# Minibinder variants against a DKNYY family protein

The target is a DKNYY family protein from Flavobacteriaceae: MKKVIAILVLIISQFSLFSQTKNWNTSAGTNPRNLNFKNGVFNNNMEYFAMAKVSDKNSTDYYKNATGQYYLSKDWKKCRVVTKDNKDYVFNTCNYNIYDKRFEYIIDNTTFFLKKDQVSSVFINKMKFVPSILNHENNYYRLIYKFSNTFKLIELYNLKKKSIPSSSSLGLYVNKVEKKSKKFILKDGELIELPKSKKKILKLLNKKYDKKKHKNLKTDKEEDLINLIKS

The starting minibinder is: MSEELRRELERTVEEYYKNATEGIAAKYSFIRLLIIKANEEEGVFFVFFEVRSKKTGEIKDRLALIKRKIVGGKSQYVLVPIGRDEDV

Backbone model:
Amino acid sequence: MKKVIAILVLIISQFSLFSQTKNWNTSAGTNPRNLNFKNGVFNNNMEYFAMAKVSDKNSTDYYKNATGQYYLSKDWKKCRVVTKDNKDYVFNTCNYNIYDKRFEYIIDNTTFFLKKDQVSSVFINKMKFVPSILNHENNYYRLIYKFSNTFKLIELYNLKKKSIPSSSSLGLYVNKVEKKSKKFILKDGELIELPKSKKKILKLLNKKYDKKKHKNLKTDKEEDLINLIKS
Amino acid sequence: MSEELRRELERTVEEYYKNATEGIAAKYSFIRLLIIKANEEEGVFFVFFEVRSKKTGEIKDRLALIKRKIVGGKSQYVLVPIGRDEDV
Repeated sequence: MKKVIAILVLIISQFSLFSQTKNWNTSAGTNPRNLNFKNGVFNNNMEYFAMAKVSDKNSTDYYKNATGQYYLSKDWKKCRVVTKDNKDYVFNTCNYNIYDKRFEYIIDNTTFFLKKDQVSSVFINKMKFVPSILNHENNYYRLIYKFSNTFKLIELYNLKKKSIPSSSSLGLYVNKVEKKSKKFILKDGELIELPKSKKKILKLLNKKYDKKKHKNLKTDKEEDLINLIKS
Repeated sequence: MSEELRRELERTVEEYYKNATEGIAAKYSFIRLLIIKANEEEGVFFVFFEVRSKKTGEIKDRLALIKRKIVGGKSQYVLVPIGRDEDV
């Protein structure tokens, strides 16, 4: 019963979000300082991303009615957003929408989303997310560690489809989604999926196994994984 | 957007800062609106504006949400501030 109520609230919230995207307009203030607005030139570093809350993207047939966890967290949390012009904003009620690949926030019972082109990073629940084009798609990655500007350990979140039998005798199924993630090396703009074993990771990096350095590192611990890659 | 609405949104921000007697808002005075992102049908407005620190005189940018509410058949505009990390 409680899970059904939570699922219904999530579904209802998505419909409410959808209705608001078409009616947003930008206007100058009453006494603008910057003449560039008059000439049709607008400093987009001042114009931000607190735009319409609803994606108008059509869902596929599977996701249209599938239930489950579409968001990073079940509870919405405080986040800090750093813009491209290096300004920090704090939103008390924030989450990452894994399906739409966007951050959303709630103010006074209204849901909004961040436009990626104005965001440098988002900090939420001790994690750092960075907007990036990955495989020709606007996305966010979780930054785990930056070894250099061109070599990073990251995490990407995705939805995993799961069909669950609702009646074995009738062959009926319920479509669900689960939150899943994978770790990657981001190198020179290329995503390289990390293997799970130490030896495969070292081989991927053209490094030799050294028992003294590597024996006690556990790849399911992020600190150890970082140290393995550094070695 | 009508000029009447634009001035009402500006007045809402101005009075929020003018009437503040404590907290972060009391440390600043309103200067001007810069940009309005409006959904007029829903009565939802993001306002970007400048404030001046009363202590240092420094000009800073701020963002707030304004929502239109109908109270007794009249439109009222309520400002909800959005926090800045620099205010800590």

Every structure and binding outcome described here comes from computation, not from experiment.

## R32K + L34P

The starting design is the first reference. In its first strand, R32 sits near the like-charged target R33, and L34 forms a backbone hydrogen bond with target G29. What happens with lysine and proline in their places?

The mutant ranks lower, and the model cannot place it reliably on the target. Proline lacks a backbone NH and may disrupt the strand pairing, though the two replacements are not tested apart here.

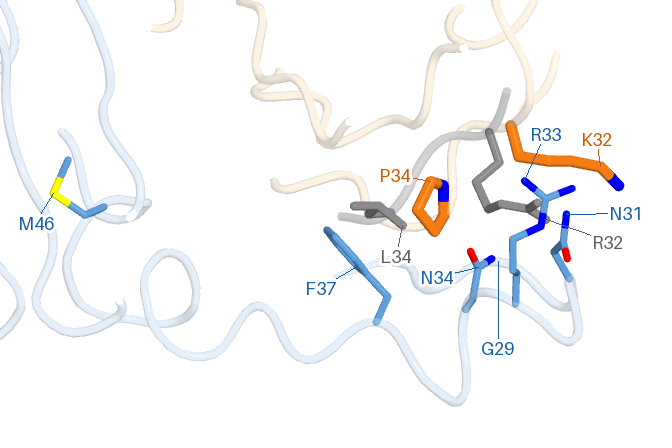
R32K + L34P, with old side chains in gray, new ones in orange, and target residues including G29, N31 and R33 in blue. Dashes in these pictures mark polar contacts in a single prediction; only those that persist from model to model count as bonds in the text.

## E41S

Binder E41, in a loop, hydrogen bonds to target N23. Does shortening it to serine matter?

The ranking is essentially unchanged, and the reference stays. S41 has no consistent partner, while binder L33 now touches target G29. The bond to N23 seems to contribute little.

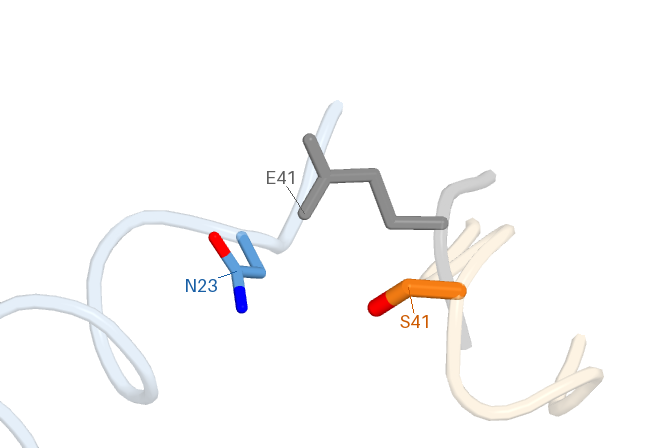
E41S beside target N23.

## V44L + D85A

V44, in the binder's second strand, rests against target W24 and F112. Loop residue D85 touches target R80 and D88, bringing two acidic groups close together. How do leucine and alanine compare?

This mutant comes out far ahead in the prediction and becomes the reference. L44 keeps both aromatic partners, A85 touches D88 and forms a backbone hydrogen bond with it, and binder L33 meets target G29. Alanine plausibly relieves charge repulsion, and leucine may fill the aromatic patch better. Either or both could account for the gain.

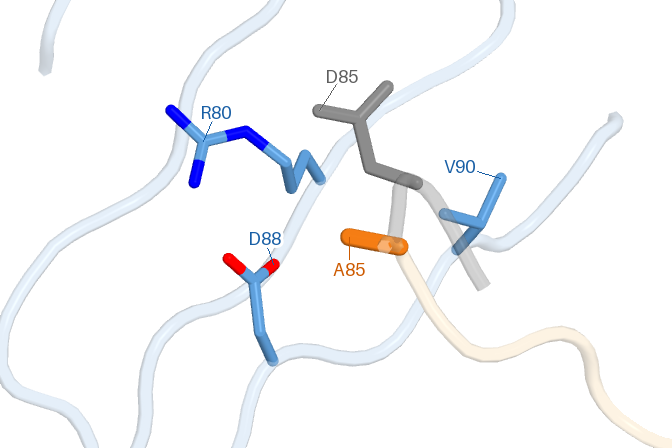
D85A with target R80, D88 and V90.

## L33N + D61Y

Binder L33 lies against target G29, and D61, in the third strand, forms a salt bridge with target K87. What do asparagine and tyrosine do here?

They are predicted to weaken binding greatly and are not kept. N33 makes a backbone hydrogen bond with target T30, but Y61 finds no lasting contact. Losing the salt bridge is a plausible cost, as is removing a nonpolar side chain at 33.

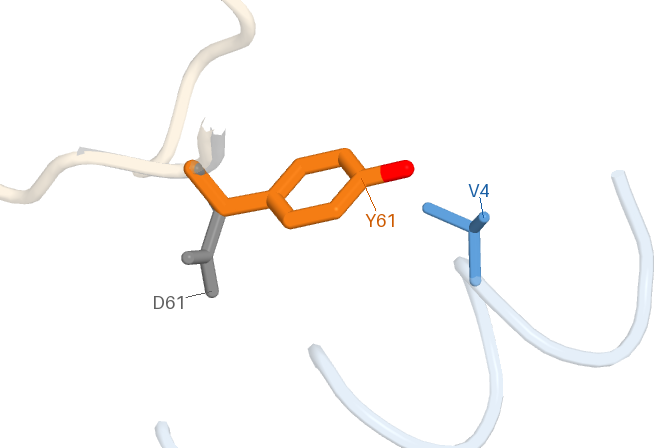
D61Y with target V4, the old binder overlaid on the new pose.

## I36Y + R84L

The backbone of binder I36, in the first strand, pairs with target S27. Loop residue R84 touches target K87 and Y89 and hydrogen bonds to the backbone of target D88. How does the binder fare with tyrosine and leucine?

It is much less likely to bind, by the model, so the reference stands. No dependable pose emerges to explain why. A bulky ring might crowd the paired strands, but the loss of the arginine cannot be ruled out as a cause.

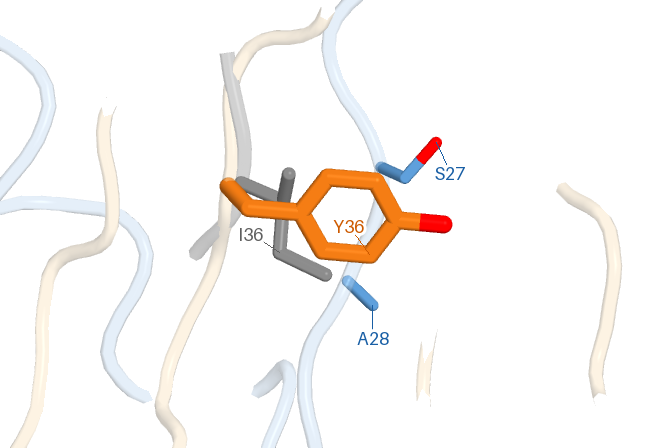
I36Y with target S27 and A28, the mutant overlaid on the earlier design's pose.

## G83P

Binder G83, in the loop after the fourth strand, shares a backbone hydrogen bond with target V90. What follows when it becomes proline?

The mutant ranks higher and is the new reference. P83 preserves the bond, and binder V88 now also touches V90. Glycine is unusually flexible, so replacing it probably helps hold the loop in a shape that suits the target strand.

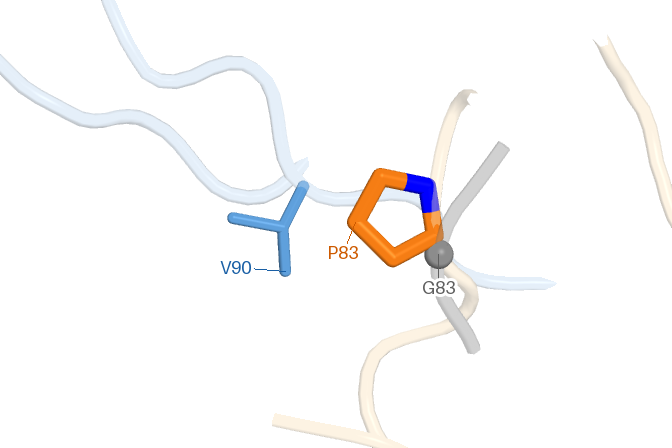
G83P beside target V90.

## I35P + K37G

In the reference's first strand, I35 contacts target F37, and K37 hydrogen bonds to target T26. What is the effect of proline and glycine?

The pair is predicted to destabilize the complex and is dropped. The binder shifts, with P35 only grazing target L8, and G37 grazing target F42 and M46. The backbone bonds from binder L34 and I36 to target G29 and S27 disappear. Both new residues are poor strand formers, which likely undermines the pairing.

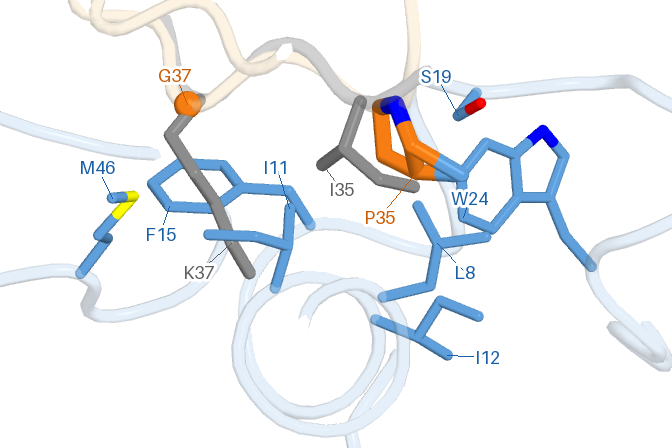
I35P + K37G with target residues including L8, W24 and M46, the old binder overlaid on the new pose.

## E50T + K67T

E50, in the binder's second strand, forms a salt bridge with target R33. K67, in the third, forms one with target D108 and hydrogen bonds to that residue's backbone and to target T110. What if both become threonine?

The prediction hardly moves, and the reference is retained. T50 brushes target F42, T67 hydrogen bonds to D108, and binder E42 gains a salt bridge with target K53. The original bridges appear dispensable, or the new contacts offset their loss.

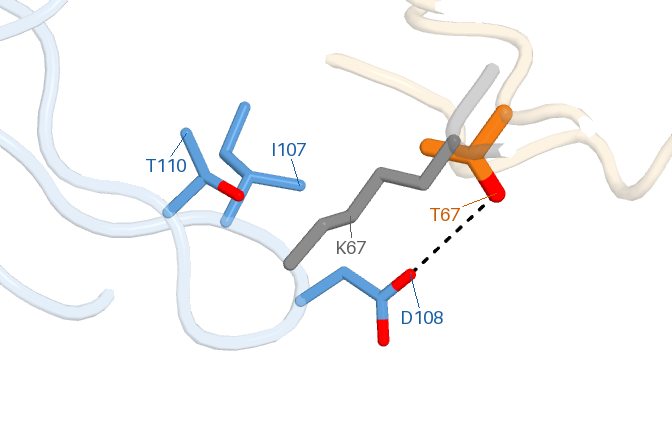
K67T with target I107, D108 and T110.

## L65W + K67H

Binder L65, in the third strand, sits against target I107 and F112, while nearby K67 engages target D108 and T110. How do tryptophan and histidine perform?

The mutant comes out far behind in the prediction and is set aside. W65 keeps the same partners, H67 scarcely reaches D108, and binder R6 loses contact with target G29. Since threonine is tolerated at 67, an oversized tryptophan is a reasonable suspect, although histidine may also fit poorly.

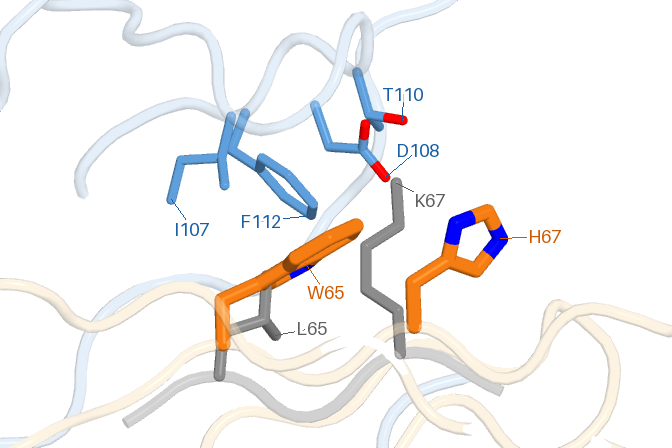
L65W + K67H with target I107, D108, T110 and F112.

## F48Y + P83Y

Binder F48, in the second strand, touches target M46, and P83 holds the backbone bond to target V90. What does tyrosine at both positions change?

The mutant ranks about level with the reference, which stays. Binder Y48 contacts target F42 and the target's own Y48. Binder Y83 keeps the bond to V90, though its neighbor I82 loses contact with target Y89. This suggests that position 83 need not be proline, and that the earlier gain may come from removing glycine.

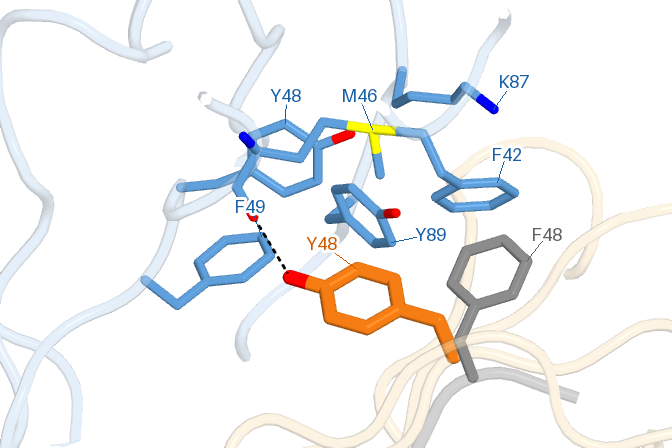
Binder F48Y with target residues including F42, M46 and Y48.

## E10I + L65F

E10, in the binder's first helix, touches and hydrogen bonds to target T30, while L65 meets target I107 and F112. Do isoleucine and phenylalanine alter the outlook?

Binding is about as likely as before, by the model, and neither is adopted. I10 only skims target G29, and F65 keeps leucine's partners. Binder F46 gains contact with target Y105, while K67 sits less closely against target D108. Position 65 apparently has room for a ring smaller than tryptophan's.

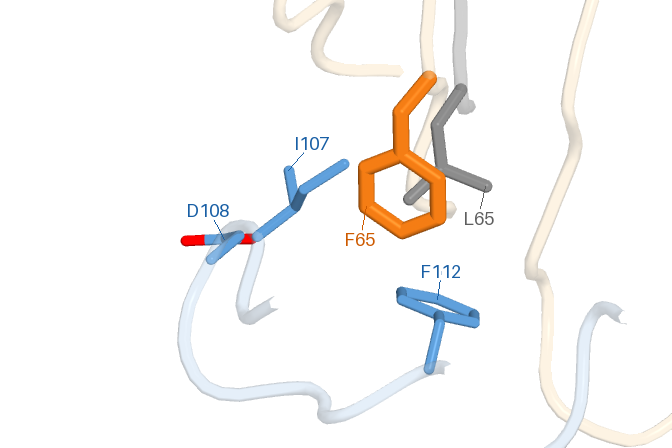
L65F with target I107, D108 and F112.

## L33Y + D61Y

Binder L33 touches target G29, and D61 pairs its charge with target K87. What results when both are tyrosine?

The mutant ranks lower and is not carried forward. Y33 still touches G29 and Y61 lies against K87, but the salt bridge is gone, as is binder R6's contact with G29. Both mutants containing D61Y fall behind, suggesting that the charge matters. Both also alter L33, so the cause remains uncertain.

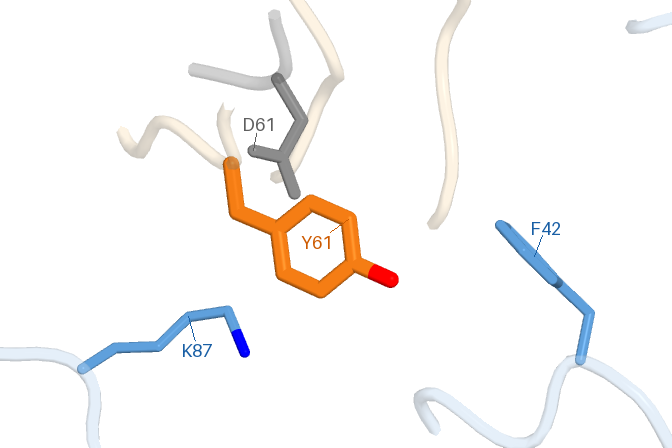
D61Y with target F42 and K87.

## K67N

Binder K67 has a salt bridge with target D108 and hydrogen bonds to D108 and target T110. What does asparagine do on its own?

Predicted binding stays much the same, and so the reference is kept. N67 hydrogen bonds to D108, and binder I35 picks up target L35. As with threonine, a small neutral side chain that bonds to D108 seems sufficient.

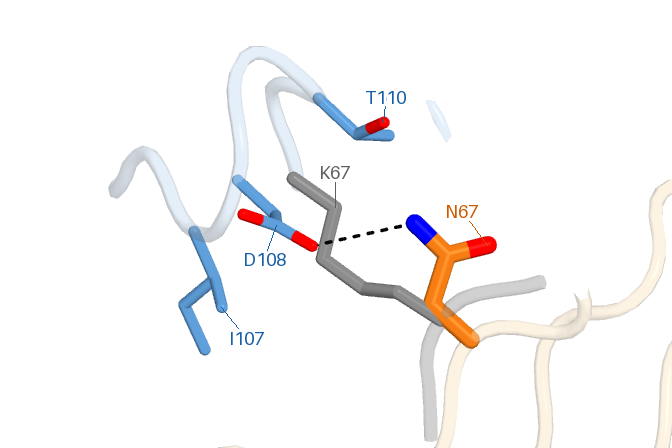
K67N with target I107, D108 and T110.

## I36V + N39R

Binder I36 pairs through its backbone with target S27, while N39, further along the strand, has no consistent contact in the reference. Where do valine and arginine leave the design?

It ranks about where it did, and neither replacement is kept. V36 has no steady partner, R39 just reaches target N23, and binder R6 loses contact with target G29. The contacts do not explain why losing a steady bond to S27 costs so little.

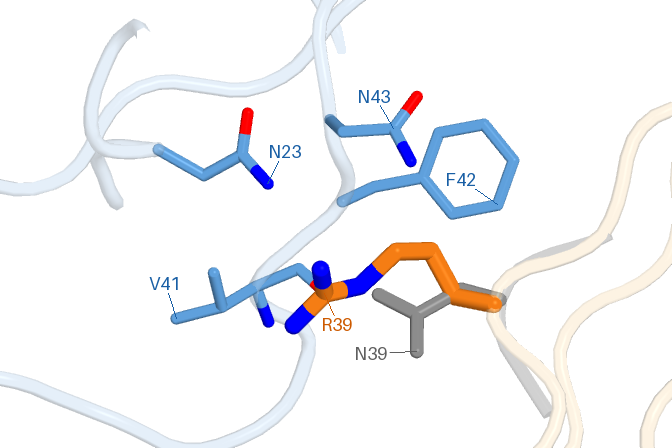
N39R with target N23, V41, F42 and N43, the old binder overlaid on the new pose.

## F46V + F48L

In the binder's second strand, F46 rests on target F112 and F48 on target M46. What happens when these rings give way to aliphatic side chains?

The change is predicted to destabilize the complex severely, and the reference holds. V46 contacts target W24, M46 and M51 but no longer F112, and L48 contacts target F42 and M46. The smaller side chains probably fill this hydrophobic surface less well despite their new partners, though the effect cannot be assigned to either alone.

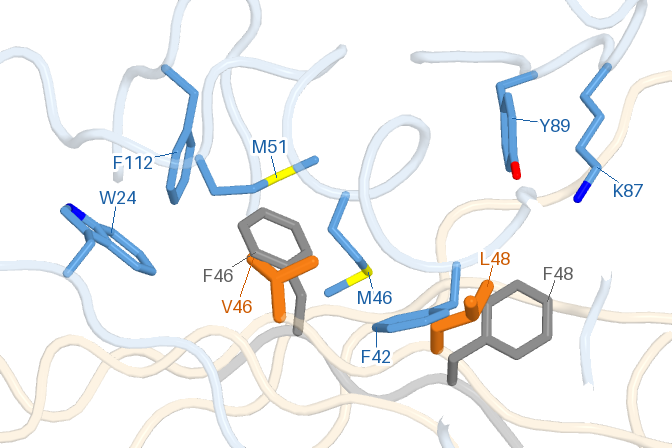
F46V + F48L with target residues including W24, F42, M46, M51 and F112.

## V80F + R84P

Binder V80, in the fourth strand, touches target I107. R84 lies along target K87 and Y89 and bonds to the backbone of target D88. How do phenylalanine and proline fare?

Together they are predicted to strengthen binding, and the mutant becomes the reference. F80 reaches both I107 and target D108, while P84 lightly touches target D88, Y89 and V90. Binder A85 loses its packing against target R80 and D88 and hydrogen bonds to D88 in a different way. The ring may cover more surface and the proline may stiffen the loop, but their contributions are not separated.

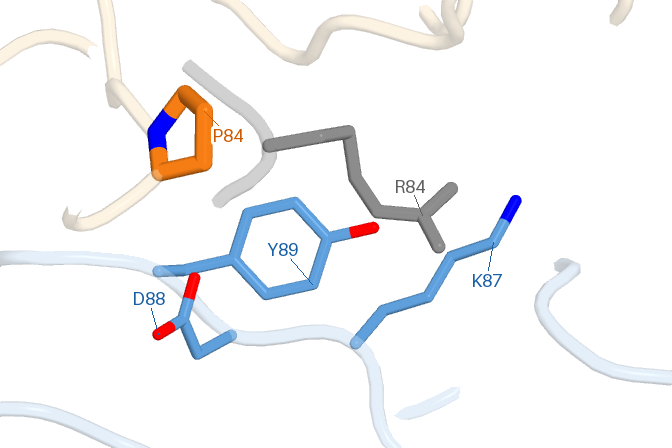
R84P with target K87, D88 and Y89.

## I36A

Binder I36 makes its hydrogen bond to target S27 through the backbone. What does trimming its side chain to alanine do?

The mutant comes out roughly even in the prediction and is not adopted. A36 keeps the bond, although the pose shifts, binder R6 loses its bond to target A28, and E10 no longer rests against target T30. With valine and alanine both tolerated, the isoleucine side chain seems to add little.

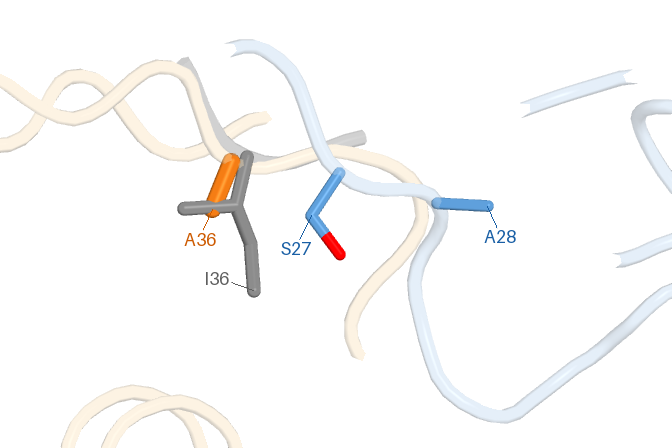
I36A with target S27 and A28.

## R32K + L34A

In the reference, R32 touches target N31, and L34 forms its backbone bond with target G29. What comes of lysine and alanine?

The ranking shows no real change, and the reference remains. K32 contacts target R33, while A34 keeps the bond to G29 and touches target F42. Because R32K is tolerated here, proline is the likelier reason that R32K + L34P ranks lower.

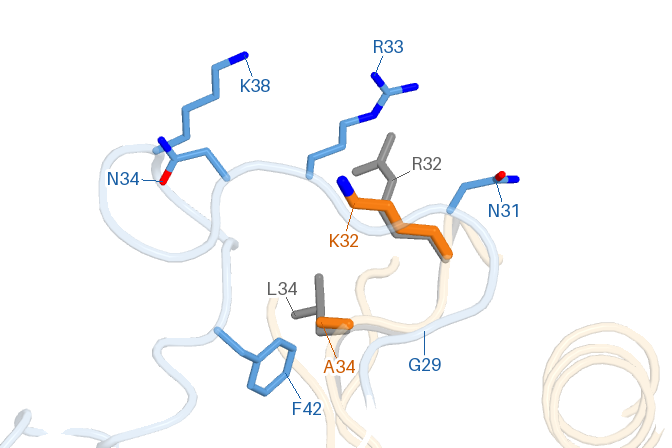
R32K + L34A with target residues including G29, N31, R33 and F42.

## V44L + V80F + G83P + R84P + D85A

The best design overall carries these replacements, ranks far higher than the start, and has a confidently predicted interface.

Its sequence is: MSEELRRELERTVEEYYKNATEGIAAKYSFIRLLIIKANEEEGLFFVFFEVRSKKTGEIKDRLALIKRKIVGGKSQYVLFPIPPAEDV

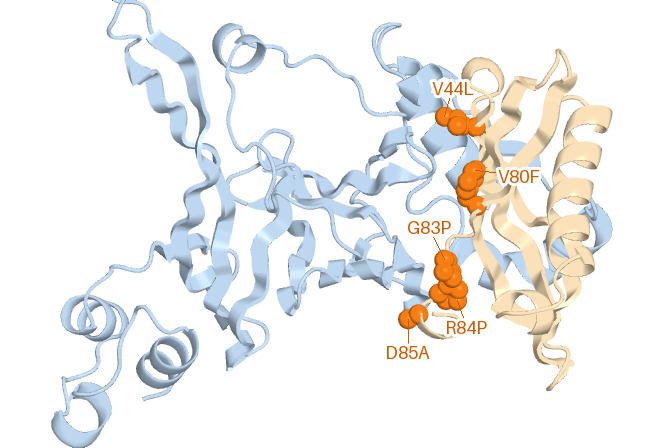
The whole final complex, with the target in pale blue, the binder in pale orange, and side chains that differ from the start as orange spheres.

The predictions favor a binder whose first strand pairs, through the backbone at positions 34, 36 and 38, with target G29, S27 and N25. Alanine suffices at 34 or 36. Alongside that strand they favor substantial hydrophobic side chains: binder L44 and F46 against target W24 and F112, L63 against target F49 and Y89, and L65, F80 and I82 around target I107.

In the binder's loop beside target D88 to V90, the favored pattern is a residue less flexible than glycine at 83, proline at 84 and uncharged alanine at 85, the latter two tested only in pairs. Aspartate at 61, facing target K87, appears worth keeping, whereas lysine, threonine or asparagine can serve at 67, facing target D108.

The predictions disfavor mutants that put proline or glycine in the first strand, place tyrosine at 36 or 61, combine tryptophan at 65 with histidine at 67, or remove the rings at both 46 and 48. Each of these cautions rests on paired replacements, so it applies most firmly to the combinations tested.